Designing a nanobody against a HicA family toxin

A phenylalanine projecting from a helix is the landmark of this site on the target, a bacterial addiction module toxin of the HicA family. Beside it lie an exposed strand edge and a cluster of basic side chains.

Target sequence: MKAVCGKAFTRVLERHGWKLLRMKGSHDVYAKEGSVVRLSVPVHGNKPMRKGLLSFFLKMAGFSQKDLG

Starting nanobody: QVQLVESGGGSVQAGGSLRLSCVASGDIDGIEISGWFRQAPGKEREGVAALNWDDGSTYYADSVKGRFTVSLDNAKNTVYLQMNSLKPEDTALYYCAATPVMVLGNPLRLETLYWGQGTQVTVSA

In silico complex, binder last:
């Protein structure tokens, strides 16, 4: 799995119709119209997200690893 | 990453009370929902109670409504489960869980990411 920082992941979310709902500390909370799920994405500069967290977000958003590229 | 540490388990007689604690550390801002799950021997793990960290909304399994209360102490990053009127059927290993994902609606069936090691609750007749 590729290393992806929070900011890069938020750009992927935005490409797929997710929008920033609110900020909470160092986390950006994303929502998508028609989805009941909200994702609290950590944004710490260029620091990559841990692979377990990234995998969890991919599952919850309905993405595969190809959506990261 | 979020670390969760449970405490407060033990043995009590039916009708007794216990309070479980779950201390969260690490990336606390990433916690949207915390919850308590339990697993009795030979049974599937089930959601017991959940709490939304943003608005304080709480959710309970039907089997524990009116007897259990989940609450959050933001200053200590600690989630509590107050268990009253305990029954032998409440005997289980209790897990604290948390997730960086929120859902609109009841989160008791929501897949979670962070788990504690569990604390045993035993209720004797």
């Amino acid at each position: 799995m590729k290393a992806v920082c929070g900011k890069a992941f938020t750009r992927v979310l935005e490409r797929h119709g997710w929008k920033l709902l609110r900020m909470k500390g160092s986390h950006d909370v994303y929502a998508k119209e028609g989805s009941v799920v909200r994702l609290s994405v950590p944004v710490h500069g260029n620091k990559p997200m841990r692979k377990g967290l990234l995998s969890f977000f991919l599952k919850m958003a309905g993405f595969s690893q190809k959506d990261l590229g | 990453q979020v670390q969760l540490v449970e405490s407060g388990g033990g043995s009590v007689q039916a009708g007794g009370s216990l309070r479980l604690s779950c201390v969260a550390s690490g990336d606390i801002d990433g916690i949207e929902i915390s919850g308590w799950f339990r697993q009795a021997p030979g049974k599937e793990r089930e959601g017991v109670a959940a709490l939304n960290w943003d608005d304080g909304s709480t959710y309970y399994a039907d089997s524990v409504k009116g007897r259990f209360t989940v609450s959050l102490d933001n200053a200590k990053n600690t989630v509590y489960l107050q268990m009253n009127s305990l029954k032998p059927e409440d005997t289980a290993l209790y897990y604290c869980a948390a997730t960086p994902v929120m859902v609109l609606g009841n989160p008791l069936r929501l897949e979670t990411l962070y788990w504690g090691q569990g604390t045993q609750v035993t209720v004797s007749a």

All structures here, and every gain, loss or tie, were computed rather than measured. Numbering is sequential along each chain and follows no antibody scheme.

At the start, the binder's CDR3 paired its backbone with target Val36, Arg38 and Ser40 and surrounded that phenylalanine, Phe56. Binder Glu32 and Asp54 formed salt bridges with target Arg22 and Lys24. Each round changed the baseline, meaning the best binder so far.

1. Pro100Gln in CDR3 lowered predicted affinity. The proline had lain against target Phe56 and Phe57 while its backbone bonded to Ser40. The variant could not be placed reliably, and a polar amide probably suited that aromatic surface poorly.

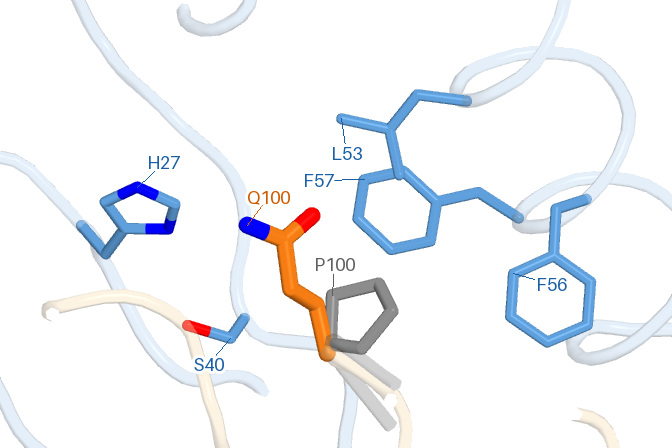
Pro100Gln, with the old side chain gray, the new one orange, and target residues including Phe56 and Phe57 blue. Dashes in these pictures mark polar contacts in a single prediction; the text goes by what most predictions agree on, which may be fewer bonds.

2. With Pro100Phe, Met102Ser and Leu113Phe in CDR3, the binder was predicted to associate far more readily, and it became the baseline. Phe100 kept the backbone bond and packed against target His27, Ser40, Leu53 and Phe57. Ser102 gave up packing on target Arg38 but kept its backbone bond, while Phe113 reached target Gly52 as well as Leu53 and Phe56. Binder Gly30 gained a hydrogen bond to target Ser40 as binder Glu32 lost its own. Broader nonpolar coverage plausibly helped, though no change was isolated.

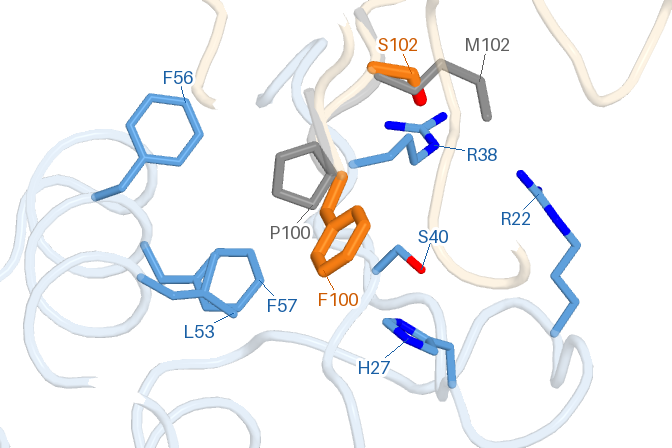
Pro100Phe and Met102Ser with target His27, Arg38, Ser40, Leu53 and Phe57.

3. Val101Pro in CDR3 was computed to be strongly affinity-reducing. Valine had nestled among target Leu39, Phe56, Phe57 and Met60. No dependable complex emerged, perhaps because proline restricts the backbone in the middle of the paired strand.

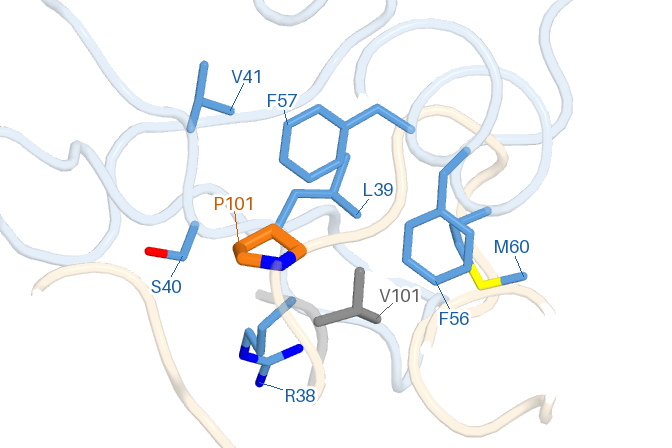
Val101Pro laid onto the earlier pose, with target Leu39, Phe56, Phe57 and Met60.

4. Following Ser102Lys, modelled binding was much weaker. Lysine kept the backbone bond to target Arg38 and added packing there, but brought a positive charge close to target Arg22. Repulsion probably outweighed the extra contact.

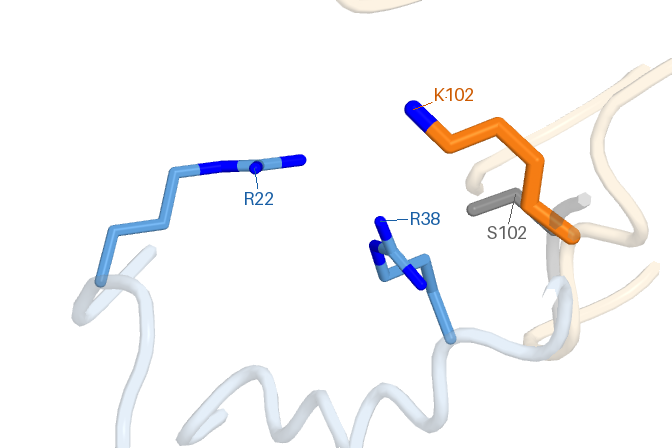
Ser102Lys with target Arg22 and Arg38.

5. Asp27Asn and Ile31Pro in CDR1 sank predicted affinity far below the baseline, leaving the pose uncertain. Asp27 had hydrogen-bonded to target His27, and the Ile31 backbone to target Lys24. Either the lost charge or a loop stiffened by proline could have been responsible.

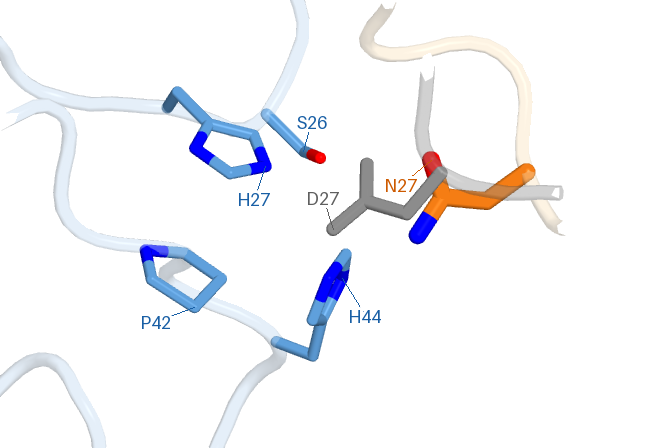
Asp27Asn laid onto the earlier pose, with target Ser26, His27, Pro42 and His44.

6. With Asn52Tyr in CDR2, plus Ser102Met and Phe113Leu, the binder was expected to associate far less readily. Asn52 had made no lasting target contact, and the other changes restored the starting residues facing target Arg38 and the helix. Without a trustworthy pose, the cause stayed unclear.

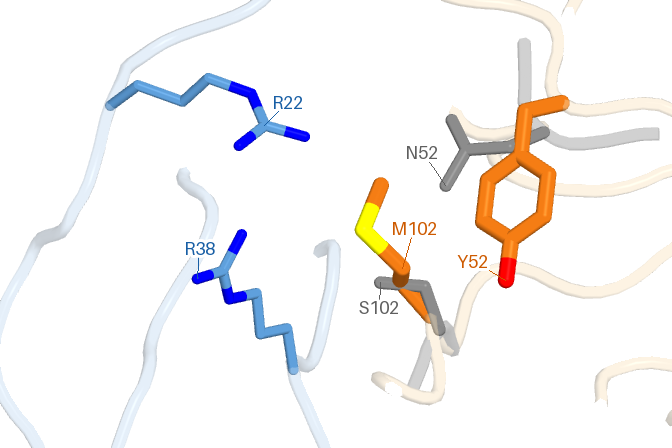
Ser102Met and Asn52Tyr with target Arg22 and Arg38.

7. Ser34Ala in CDR1 came out as affinity-enhancing in the prediction and joined the baseline. Neither side chain steadily touched the target, although binder Asp54 gained packing against target Lys24. Any benefit was presumably indirect, through loop positioning.

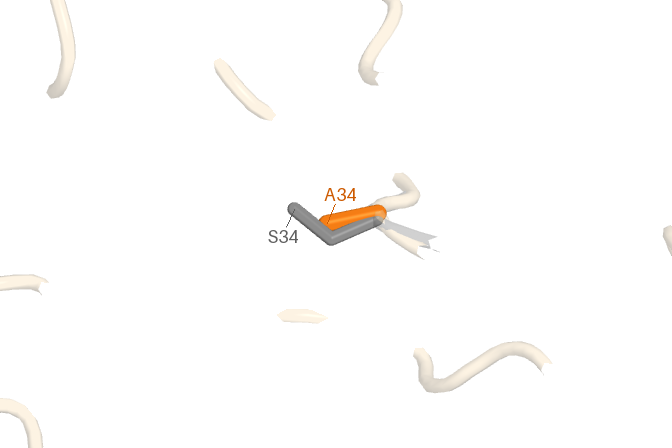
Ser34Ala, with no target residue close enough to draw.

8. After Gly30Asp in CDR1 and Phe100Glu, predicted binding was much weaker, with no settled pose. Both original residues had made backbone bonds to target Ser40. Losing glycine's flexibility may have hurt, as may putting a carboxylate where the ring had met target Leu53 and Phe57.

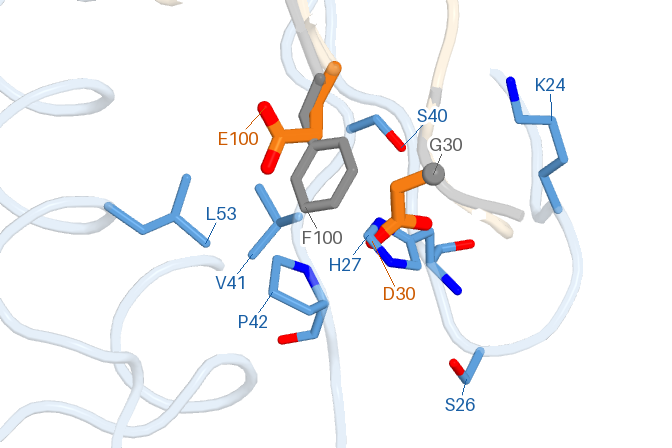
Phe100Glu and Gly30Asp laid onto the earlier pose, with target His27, Ser40 and Leu53.

9. Phe100Tyr, Val101Arg and Ser102Tyr sharply lowered computed affinity, and this strand-pairing stretch could no longer be placed with confidence. Arginine in valine's nonpolar niche by target Phe56 and Met60 was one suspect, though either tyrosine could have contributed.

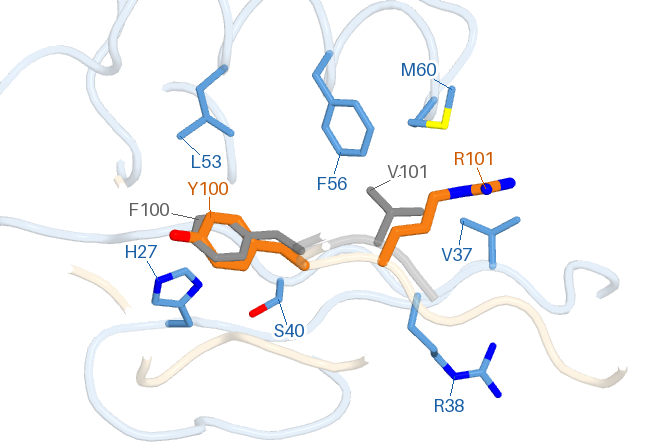
Phe100Tyr and Val101Arg with target His27, Leu53, Phe56 and Met60.

10. With Glu32Asp in CDR1, Val101Leu and Ser102Ala, association was predicted to be far less favorable. No reliable pose accompanied these conservative changes. Aspartate may have fallen short of target Arg22 and Lys24, or leucine may have overfilled valine's niche.

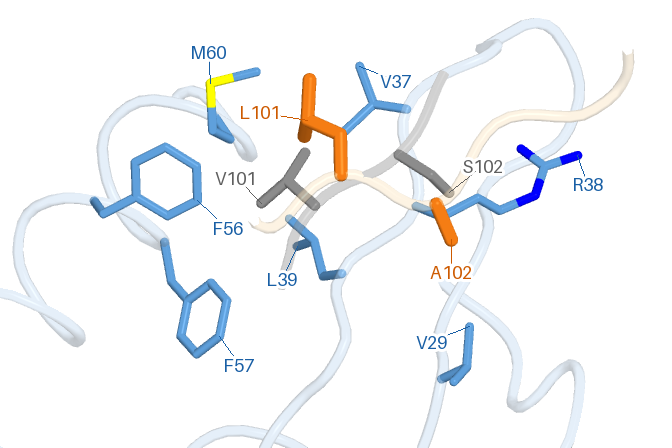
Val101Leu and Ser102Ala with target Arg38, Leu39, Phe56, Phe57 and Met60.

11. Asp54Val in CDR2 was modelled as roughly affinity-neutral and was not kept. Packing on target Arg22 replaced the salt bridges, and binder Ile31 and Glu32 also lost their bonds to target Lys24. These charge pairs seemed dispensable, perhaps because water competes for exposed charges.

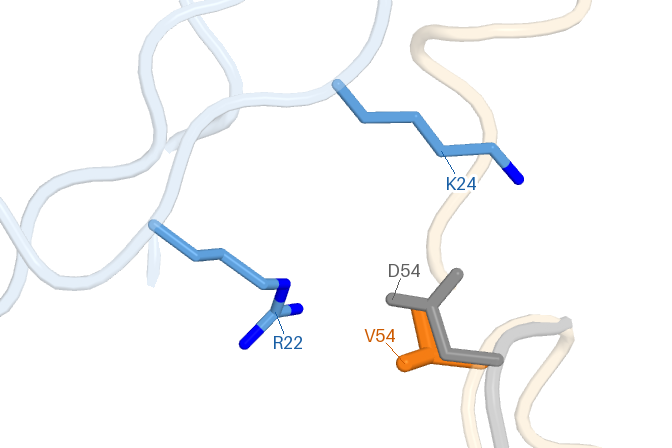
Asp54Val with target Arg22 and Lys24.

12. Following Asp54Val, Phe100Arg and Phe113Ala, computed binding was much weaker and the pose doubtful. Since Asp54Val alone had been tolerated, stripping the rings away from target Leu53 and its helical neighbors was the likelier cause.

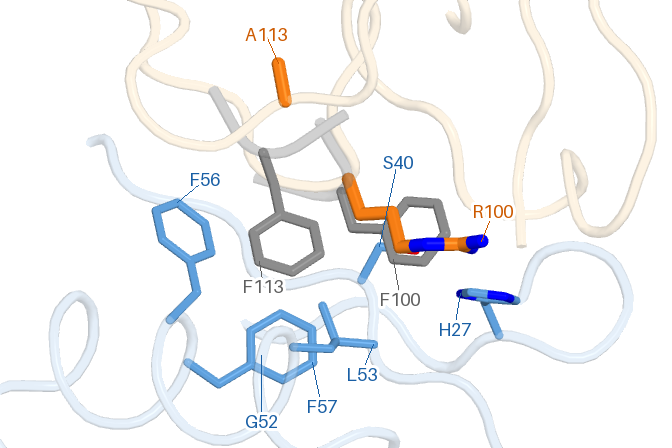
Phe100Arg and Phe113Ala with target His27, Leu53, Phe56 and Phe57.

13. Phe100Leu, Leu104Val and Leu110Lys in CDR3 put predicted affinity far below the baseline. Leu100 kept its backbone bond but no longer packed on target Ser40 or Phe57. Val104 still held target Val36, while Lys110 lost a glancing contact with target Met60. New contacts elsewhere apparently could not offset the thinner packing.

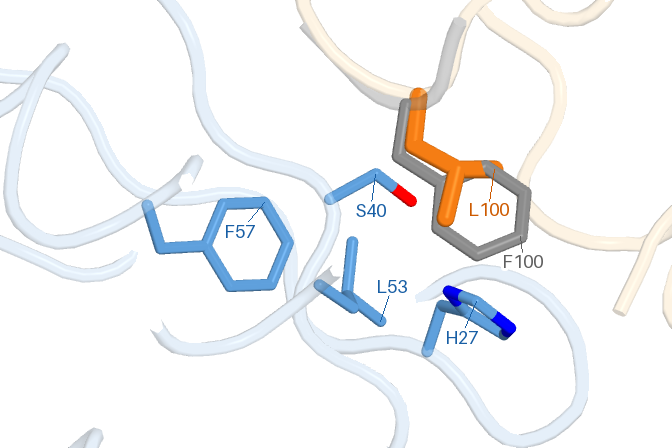
Phe100Leu with target His27, Ser40, Leu53 and Phe57.

14. With Leu104Tyr and Phe113Glu, the binder was expected to associate much less readily. Tyr104 added packing and a hydrogen bond to target Arg38, but Glu113 lost target Gly52 and Leu53, keeping only Phe56. A charge against that nonpolar helix may have been costly.

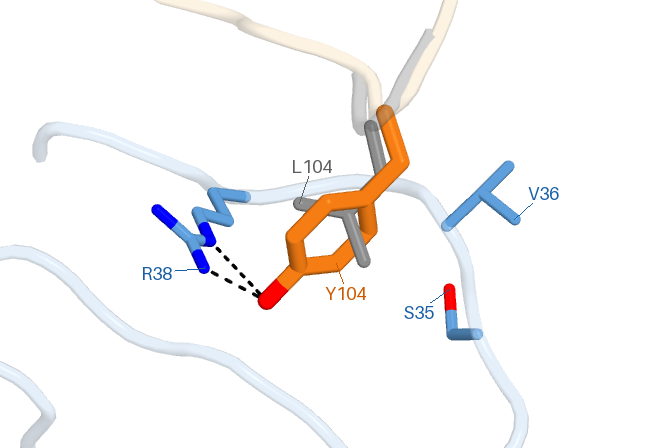
Leu104Tyr with target Ser35, Val36 and Arg38.

15. Glu32Gln with Phe113Gln was computed to be about affinity-neutral, so the baseline stood. Gln32 traded its salt bridges for a hydrogen bond to target Arg22, and Gln113 touched only target Phe56. In this combination, at least, neither the charge nor the ring appeared essential.

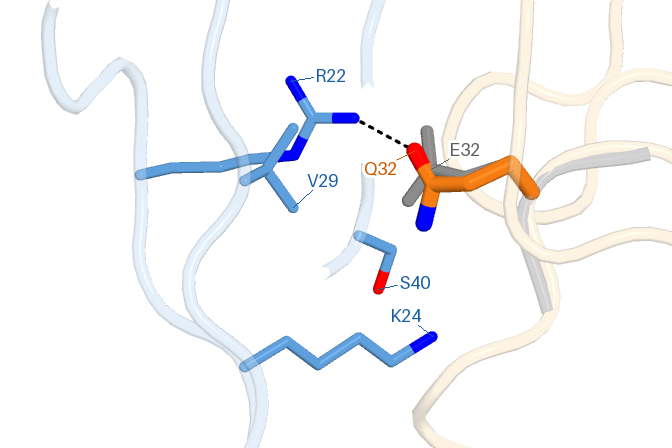
Glu32Gln with target Arg22, Lys24, Val29 and Ser40.

16. After Leu104Ser and Phe113Thr, modelled binding was much weaker. Ser104 kept its backbone bond to target Val36 but lost the packing, and Thr113 only grazed target Phe56. These short polar side chains probably covered too little surface.

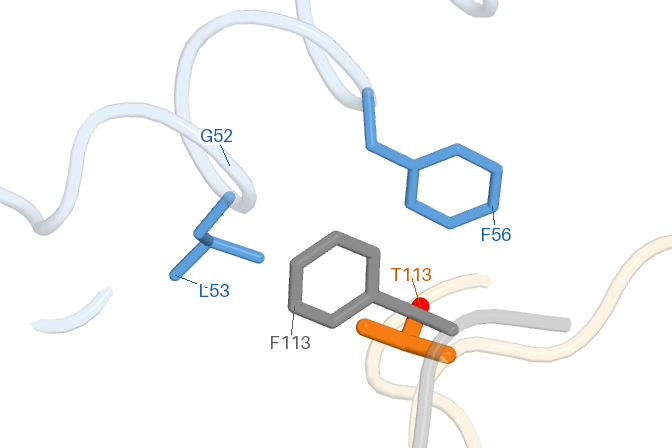
Phe113Thr with target Gly52, Leu53 and Phe56.

17. Ser57Arg in CDR2 and Thr112Met in CDR3 raised predicted affinity and were carried forward. Binder position 57 made no steady target contact, and position 112 merely brushed target Phe56, both before and after. Binder Val103 even lost packing on target Val36 and Val37, so the contacts did not explain the gain.

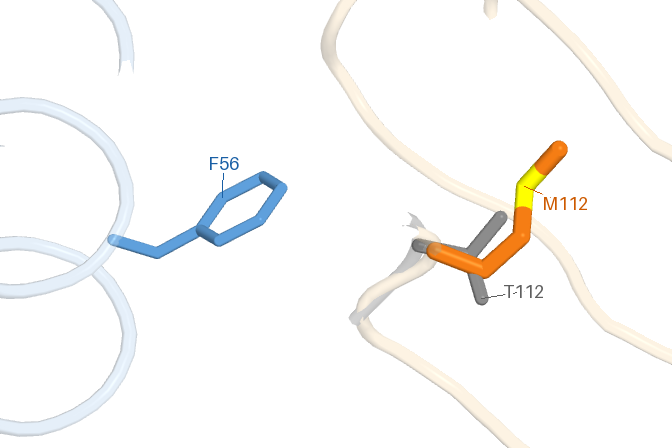
Thr112Met with target Phe56.

18. With Ala34Ser, plus Asn106Pro and Phe113Leu in CDR3, the binder was predicted to associate less readily. Positions 34 and 106 had no stable target contacts, while Leu113 kept target Phe56 but lost Gly52 and Leu53. Undoing the helpful alanine may have contributed, as binder Asp54 also let go of target Lys24.

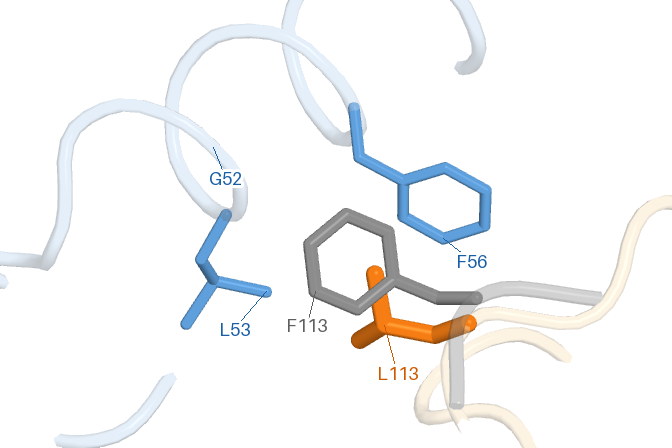
Phe113Leu with target Gly52, Leu53 and Phe56.

19. Tyr114Arg at the end of CDR3 was modelled as strongly affinity-reducing. A faint contact with target Leu53 vanished, and binder Phe100 stopped packing on target Ser40, as it also had in neutral round 15. Those losses explained little, but added positive charge may have been unwelcome near this basic surface.

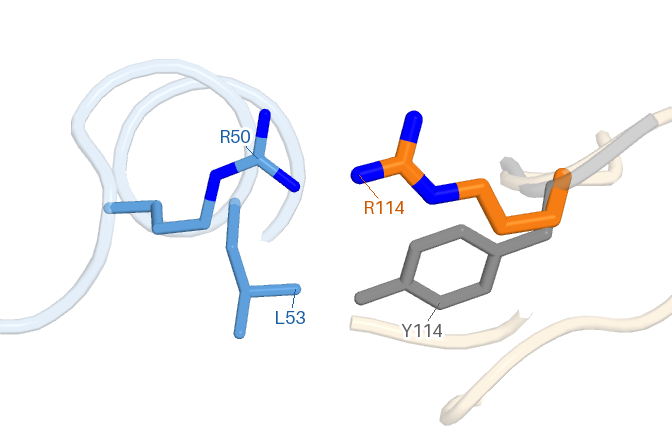
Tyr114Arg with target Arg50 and Leu53.

The best design came from round 17 and carried Ser34Ala, Ser57Arg, Pro100Phe, Met102Ser, Thr112Met and Leu113Phe. It was predicted to bind far better than the start, with a confidently modelled interface.

Final nanobody: QVQLVESGGGSVQAGGSLRLSCVASGDIDGIEIAGWFRQAPGKEREGVAALNWDDGRTYYADSVKGRFTVSLDNAKNTVYLQMNSLKPEDTALYYCAATFVSVLGNPLRLEMFYWGQGTQVTVSA

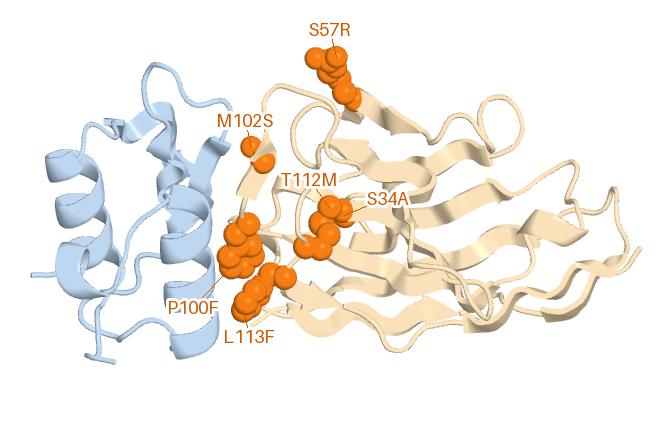
The final complex, with the target pale blue, the binder pale orange, and side chains that differ from the start as orange spheres.

The predictions favored a CDR3 whose backbone at positions 100, 102 and 104 pairs with target Ser40, Arg38 and Val36. Along that binder stretch, they preferred phenylalanine at 100, compact valine at 101, small serine at 102 and leucine at 104, although much of the evidence came from combined changes. Binder Phe113 covered the target helix, with glutamine tolerated there alongside Glu32Gln. Acids at binder positions 32 and 54 complemented target Arg22 and Lys24 but were replaceable. Binder Ala34 and the Arg57 and Met112 pair helped with little direct contact.

The predictions argued against proline at binder position 101, glutamine at 100, and positive charge at 102 or 114. Less directly, they disfavored charges at 100, 101 or 113 and short polar side chains at 104 and 113 together.